# Mutations in a minibinder against a gamma-butyrobetaine hydroxylase-like domain protein

The target was a bacterial gamma-butyrobetaine hydroxylase-like N-terminal domain-containing protein.

Target sequence: MSEPHVDPLRIEPTEDRERLQIEWKDGVVSEYVPRYLRLLCPCAGCVDEMSGVRTLIPESVDANIYPTAIHYIGQYALQFVWSDGHSTGLYTFEYLREIWDAEPGSL

Starting binder sequence: GWEIYPDLKFDKKELKEILKFAEEAFEKAENKEELREAFREIADVIKKIFKSPKKAEIFRNLAVQLFRKGDRDRFLDFIRALLQ

The predicted pose of the binder on its target:
Amino acid sequence: MSEPHVDPLRIEPTEDRERLQIEWKDGVVSEYVPRYLRLLCPCAGCVDEMSGVRTLIPESVDANIYPTAIHYIGQYALQFVWSDGHSTGLYTFEYLREIWDAEPGSL
Amino acid sequence: GWEIYPDLKFDKKELKEILKFAEEAFEKAENKEELREAFREIADVIKKIFKSPKKAEIFRNLAVQLFRKGDRDRFLDFIRALLQ
């Protein structure tokens, strides 16, 4: 069973299309700057599985990177297809909420 | 730019095969060390079963993320939800 704080009600870009916005069933609204999410990609090419240390070099990510497509993966995650061609990251709703909760008011 | 699409499609035969393997592997795991081994085995099997390397990587990354939380039931429920 999904708890309200990791159960999204609405997922869409902000009006200015500069951020992704998620409204959660617990009433919180989170926002994510695309480059920030790209830098936090959880896939094995971006994070060492054993240590959890990020291997992605921030300078390798375009300052203007944006998602060209976002796919729902059941009711548990989003898969992002990035403008640099990177598409292997699966961001669970738990992970997306964890990102927001760890840095309230993140971009 | 910003296109948000409905569910990414997965081959149901491949999902059923992974589900069967994962259920068997988790049934054998009796402690934290064995659970870690079960997730590693599942990650390896995912690479062999999925014909799409990209979809295999997505599922393997999911297995790794759920391993950090130690939640075998959530992983199984995720697969079951995709089969419906």
């Amino acid at each position: 069973m999904s708890e309200p704080h990791v159960d999204p009600l609405r997922i869409e870009p902000t009006e200015d299309r500069e951020r992704l916005q998620i409204e959660w069933k617990d009433g919180v609204v989170s926002e994510y700057v695309p480059r920030y999410l790209r830098l936090l990609c959880p896939c094995a090419g971006c994070v060492d599985e054993m240590s959890g240390v990020r291997t992605l070099i921030p300078e390798s990510v375009d300052a203007n990177i944006y998602p060209t497509a976002i796919h729902y993966i059941g009711q548990y995650a989003l898969q992002f297809v990035w403008s640099d061609g990177h598409s292997t990251g699966l961001y669970t709703f738990e992970y997306l909420r964890e990102i927001w909760d760890a840095e309230p008011g993140s971009l | 730019g910003w296109e948000i699409y409905p569910d990414l499609k997965f081959d149901k035969k491949e999902l059923k095969e992974i589900l069967k393997f994962a259920e068997e592997a988790f049934e054998k795991a009796e402690n934290k060390e064995e659970l870690r081994e079960a997730f590693r085995e599942i990650a390896d099997v995912i690479k062999k079963i999925f014909k799409s390397p990209k979809k295999a990587e997505i599922f393997r990354n999911l297995a790794v993320q759920l391993f950090r939380k130690g939640d075998r039931d959530r992983f199984l429920d995720f697969i079951r939800a995709l089969l419906q």

All structures and binding outcomes below were predicted from computed models of the interface, not measured.

## 1. Mutant E3H

E3H was a neutral mutation for predicted binding. The starting binder, which served as the working design, could not be placed reliably on the target. H3, in the binder's first strand, formed a backbone hydrogen bond with target I70, but the mutation was not kept.

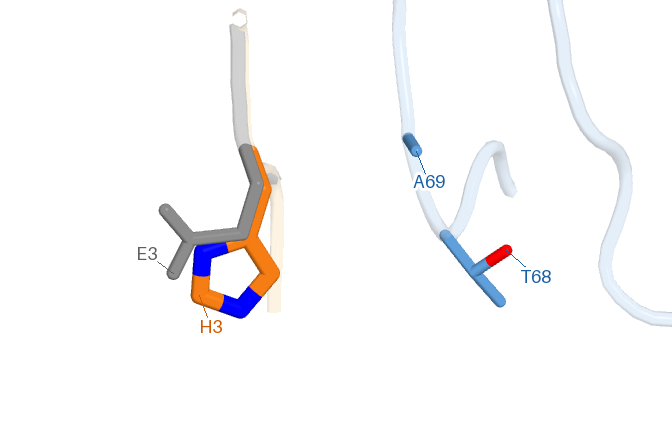
E3H near target T68 and A69, with the old side chain gray, the new one orange and target residues blue. In every panel, a dashed line is a polar contact in that particular model; the description keeps to bonds found in a majority of the models.

## 2. Mutant N61E

Mutant N61E had predicted affinity similar to the working design's. Replacing an amide with a longer, acidic side chain in binder helix 3 left the binding mode unresolved.

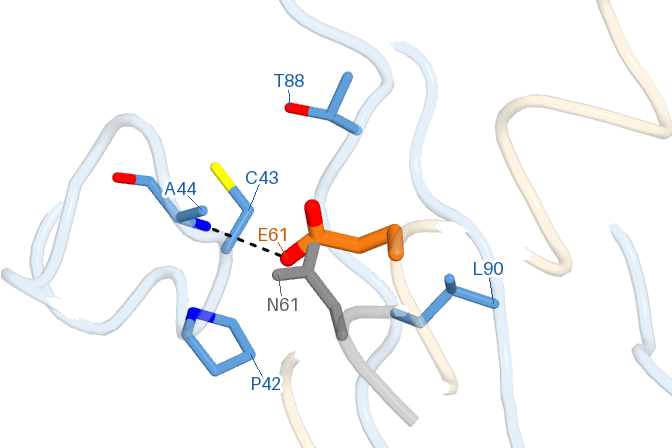
N61E with target P42, C43, A44, T88 and L90.

## 3. Mutant D7I

For D7I, predicted binding to the target was lower. A charged binder loop residue became hydrophobic, but neither version docked convincingly, so contacts could not explain the decline.

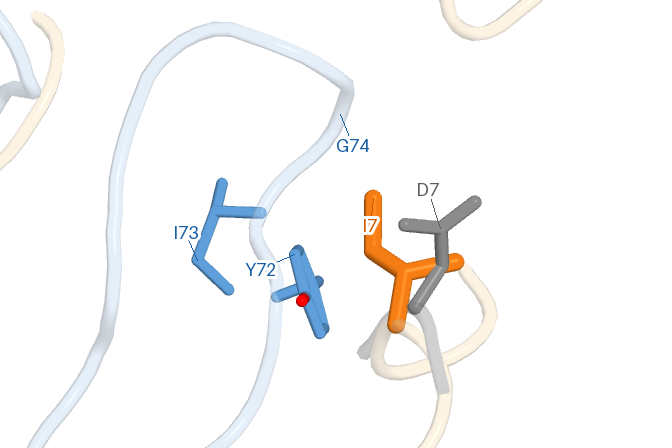
D7I with target Y72, I73 and G74.

## 4. Mutant R74K

R74K counted as neutral for modelled binding. Lysine preserved the positive charge in binder helix 4 and formed a salt bridge with target E94, without an overall advantage.

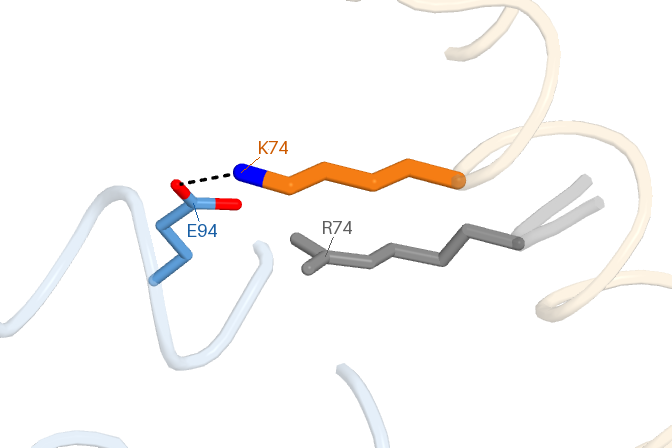
R74K beside target E94.

## 5. Mutant L82S

Mutant L82S roughly matched the working design in computed affinity. With a small polar residue replacing leucine in binder helix 4, the complex remained too uncertain to assign contacts.

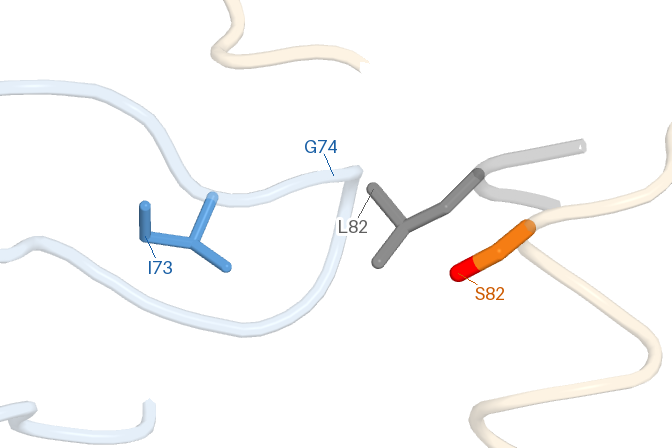
L82S near target I73 and G74.

## 6. Mutant R60V

For R60V, predicted binding held steady. The mutation removed a positive charge from binder helix 3, and the short valine made no consistent contact with the target.

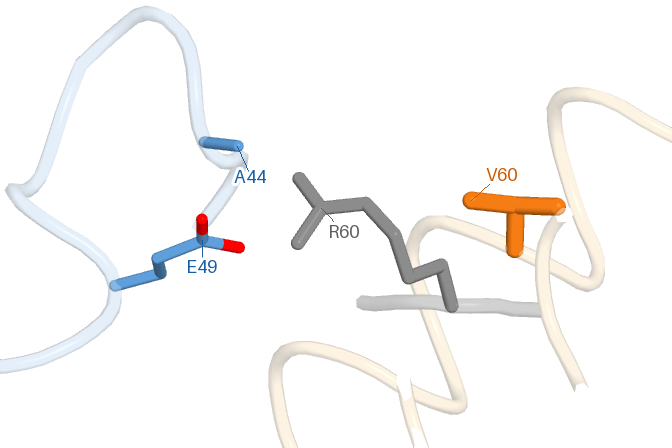
R60V with target A44 and E49.

## 7. Mutant K69H

K69H amounted to a neutral change in predicted binding. Exchanging lysine for a mostly uncharged ring in binder helix 3 did not settle the binder's placement, and the starting sequence remained the working design.

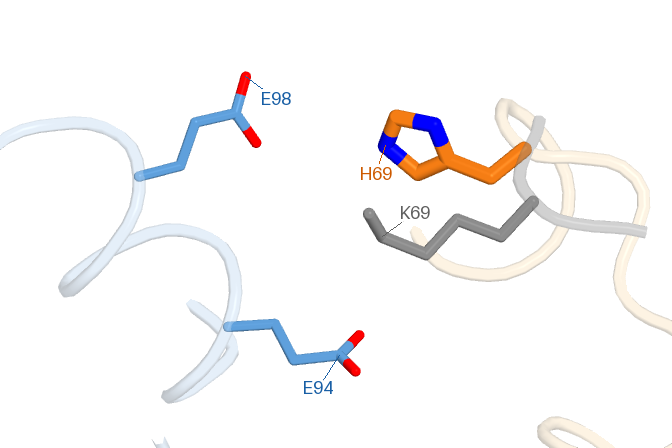
K69H near target E94 and E98.

## 8. Mutant L66E

Mutant L66E had far higher predicted affinity than the working design and replaced it. The binder now adopted a defined position, with E66 in helix 3 lying against target Y76 and hydrogen bonding to it. A carboxylate can accept a hydrogen bond from a tyrosine hydroxyl, which leucine's side chain cannot, and this may have helped orient the helix.

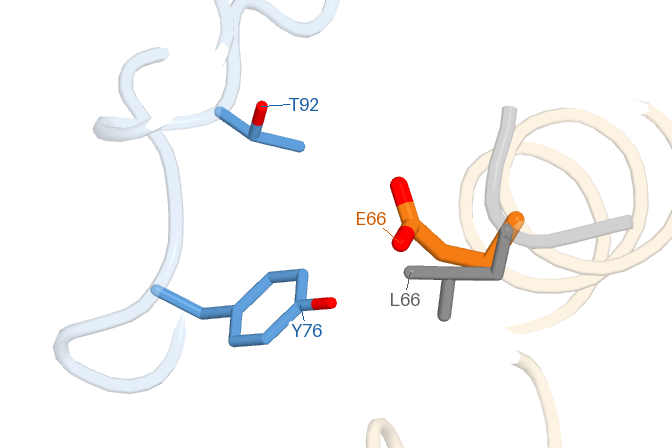
L66E with target Y76 and T92.

## 9. Mutant F78M

For F78M, predicted binding was higher, and the mutation joined L66E in the working design. Both side chains, in binder helix 4, rested against target Y76, but in the mutant binder L62 also reached that ring. Flexible methionine probably let the neighboring side chains fit around the tyrosine better than rigid phenylalanine did.

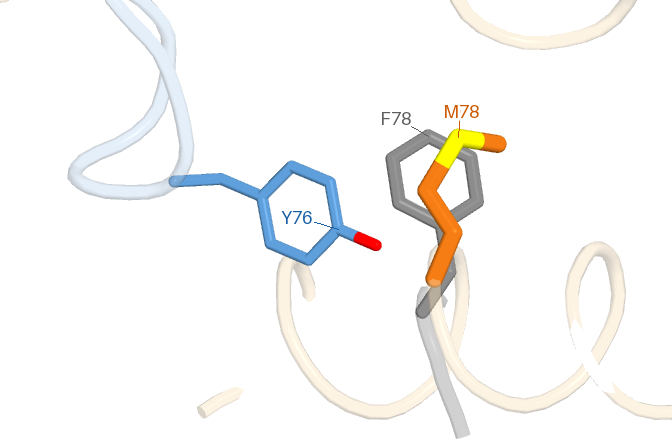
F78M beside target Y76.

## 10. Mutant Y5G

Y5G was a downgrade to predicted binding. In the binder strand, Y5 had packed against target A69 and H71 and made backbone hydrogen bonds with I70 and Y72. Glycine retained only the I70 pairing, and binder W2 lost its backbone bond to target T68. Binder I4 gained contact with target E12, while binder D7 exchanged its bond to the target Q75 backbone for another with that residue. Lost packing and added flexibility likely loosened the strand.

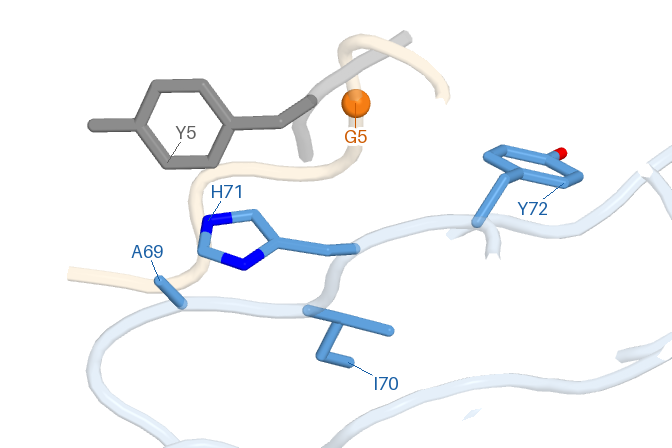
Y5G with target A69, I70, H71 and Y72.

## 11. Mutant E3Q

Mutant E3Q had lower computed affinity than the working design. Both residues paired the binder strand with target T68 and I70 through the backbone, so the contacts did not explain the loss.

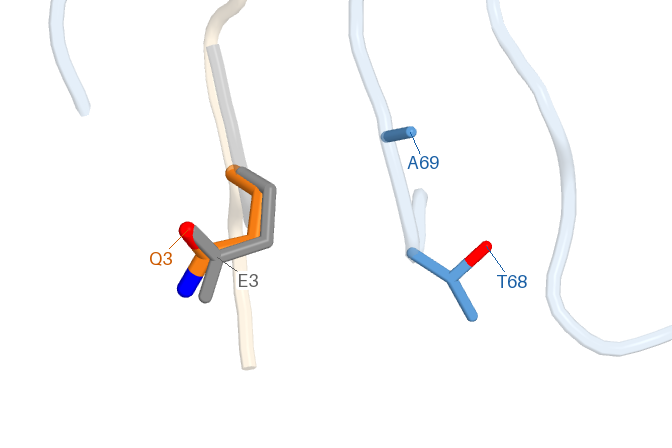
E3Q near target T68 and A69.

## 12. Mutant D7I with E66 and M78 present

For D7I in this background, predicted binding was lower. Binder D7 had nestled against target Y72, G74 and Q75 and hydrogen bonded to the backbone of the latter two. Isoleucine kept the packing but lacked those bonds, and binder Y5 lost its backbone bond to target Y72. The carboxylate appeared to secure the loop just beyond the strand.

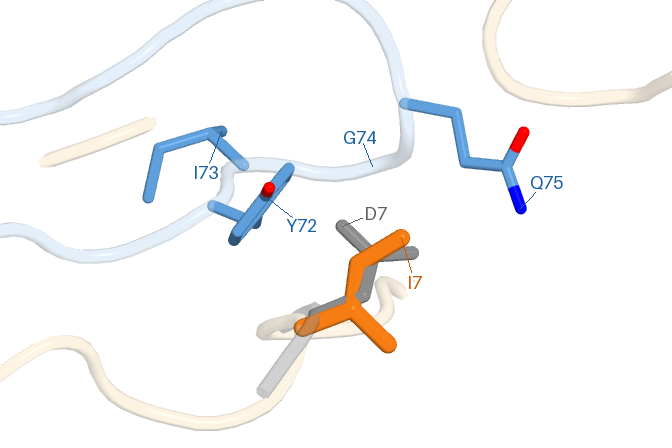
D7I with target Y72, I73, G74 and Q75.

## 13. Mutant Q84M

Q84M was neutral for modelled binding and was not retained. Either side chain at the binder's C-terminus only grazed target M1, consistent with a peripheral position.

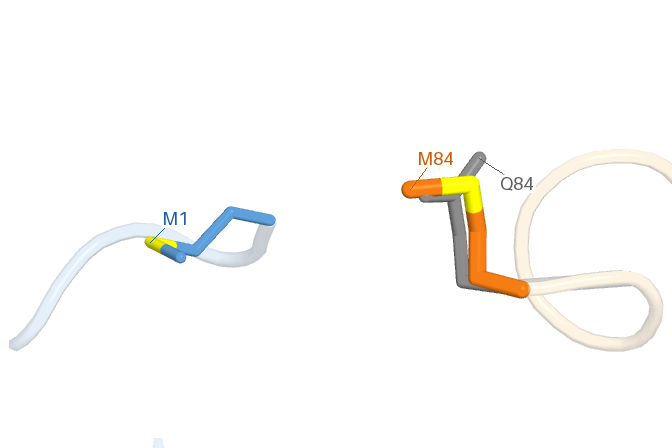
Q84M beside target M1.

## 14. Mutant M78I

Mutant M78I had far lower predicted affinity than the working design. Binder M78 had packed against target Y76, whereas the mutant no longer docked reliably. Isoleucine branches close to the backbone and is shorter than methionine or phenylalanine, so it may have failed to fill the space beside the ring.

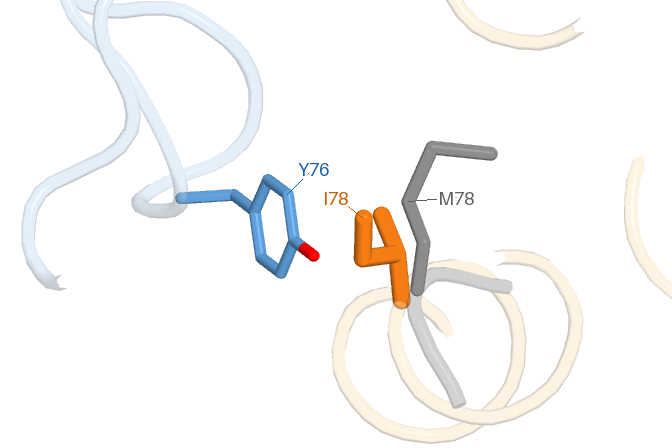
M78I beside target Y76, with the mutant superimposed on the earlier design's pose.

## 15. Mutant I4L

For I4L, computed binding was lower. Both isomers contacted target I70 and Y72, but neighboring binder Y5 lost its backbone bond to target Y72. Beta-branched residues favor extended strands, so isoleucine may have supported the pairing better.

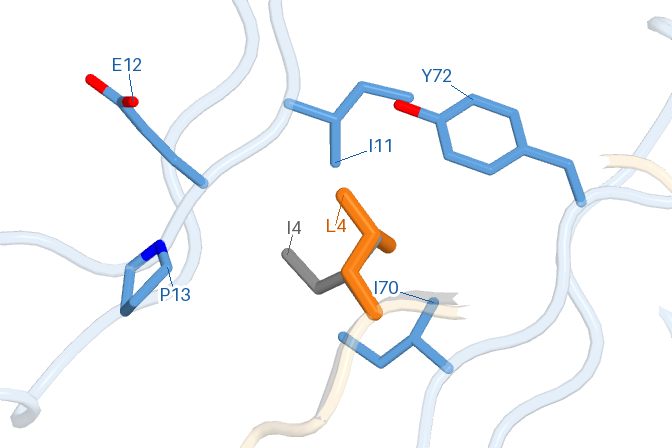
I4L with target I11, E12, P13, I70 and Y72.

## 16. Mutant D7M

D7M represented a downgrade to predicted binding. Like isoleucine, methionine preserved packing with target Y72, G74 and Q75 but gave up the hydrogen bonds to the G74 and Q75 backbone. The bond between binder Y5 and target Y72 again disappeared, suggesting that this loop position needed a hydrogen bond acceptor more than hydrophobic bulk.

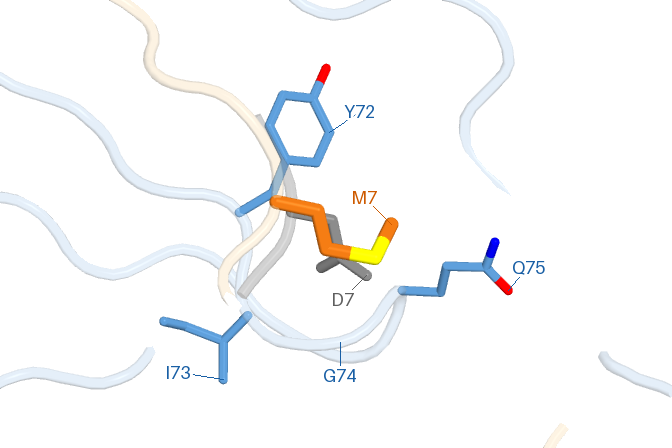
D7M near target Y72, I73, G74 and Q75.

## 17. Mutant E66R

Mutant E66R fell far below the working design in predicted affinity. Arginine kept a hydrogen bond to target Y76, packed against it and added a salt bridge with target E94, while binder D7 gained a bond to target Q75. These contacts did not account for the drop. Since leucine also fared poorly, glutamate's particular size or charge may have mattered.

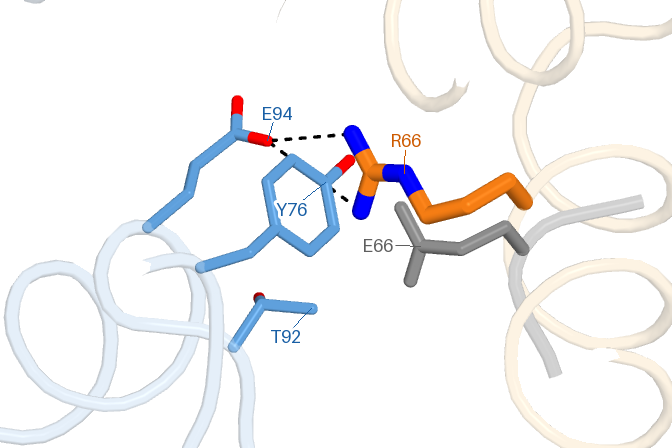
E66R with target Y76, T92 and E94.

## 18. Mutant I58L

For I58L, modelled binding was lower. In binder helix 3, isoleucine had bridged target I73 and L90, whereas leucine left I73 and met Q79, T88 and L90. Binder D7 lost its packing with target Y72 and G74 and its bond to the Q75 backbone. New contacts from binder I4, L8 and R60 to target I11, H71 and E49, respectively, suggested a shifted interface that did not repay those losses.

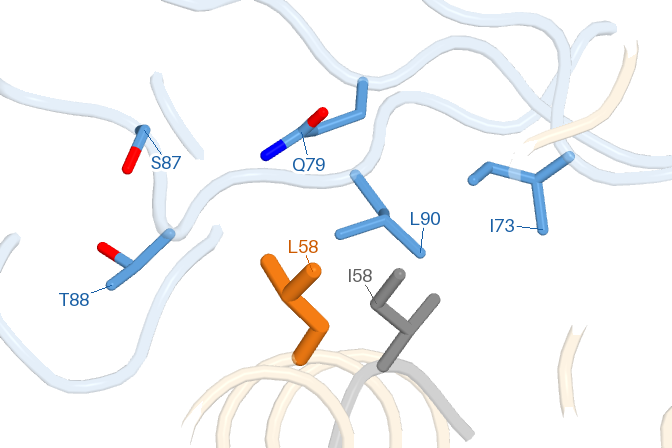
I58L with target I73, Q79, S87, T88 and L90.

## 19. Mutant N61D

N61D was a neutral mutation for predicted binding and was not kept. In binder helix 3, asparagine had brushed target T88 and L90, and aspartate brushed only L90, so the position probably contributed little.

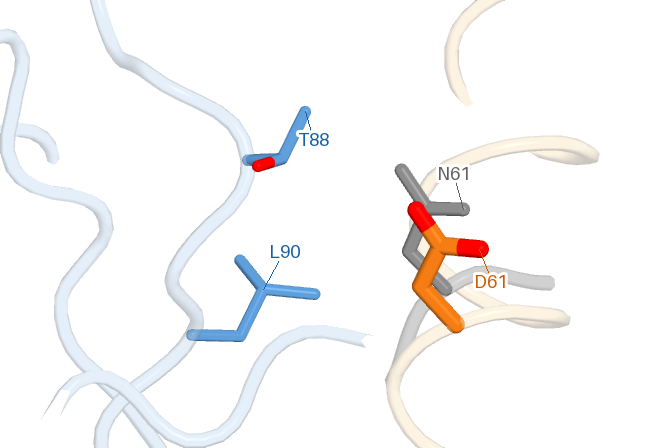
N61D near target T88 and L90.

## Final design and what the predictions favored

The best design carried L66E and F78M and was predicted to bind far better than the start, with a confidently modelled interface.

Final binder sequence: GWEIYPDLKFDKKELKEILKFAEEAFEKAENKEELREAFREIADVIKKIFKSPKKAEIFRNLAVQEFRKGDRDRFLDMIRALLQ

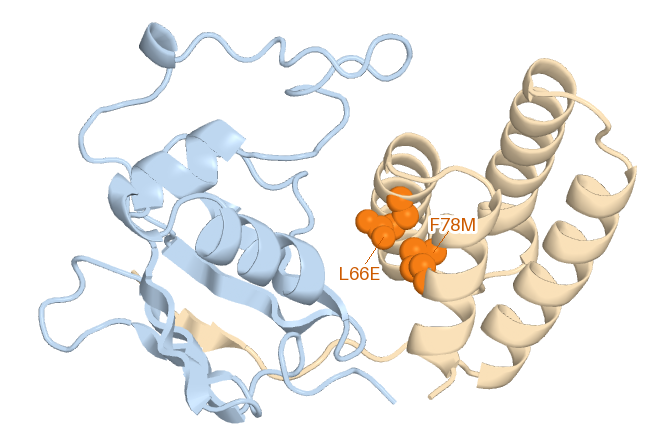
The final complex, with the target pale blue, the binder pale orange and the side chains changed by L66E and F78M as orange spheres.

The predictions favored a close fit around target Y76, where both improvements lay. Glutamate at binder position 66 supplied a hydrogen bond, and flexible methionine at 78 packed against the ring alongside binder L62, A81 and L82.

They also favored a binder strand and flanking loops running along target residues 67–75. This segment used aromatic W2 and Y5 for packing, beta-branched I4 against target I70 and Y72, and D7 to bond with the target G74 and Q75 backbone. Glutamate was preferred to glutamine at binder position 3, and isoleucine at 58 covered hydrophobic target I73 and L90. Binder K69 and R74 formed salt bridges with target E98 and E94, although neither was varied once the interface was established.

The changes to avoid in the binder, according to the predictions, were leucine or arginine at 66, isoleucine at 78, glycine at 5, hydrophobic replacements at 7, and even the conservative switch to leucine at 4 or 58.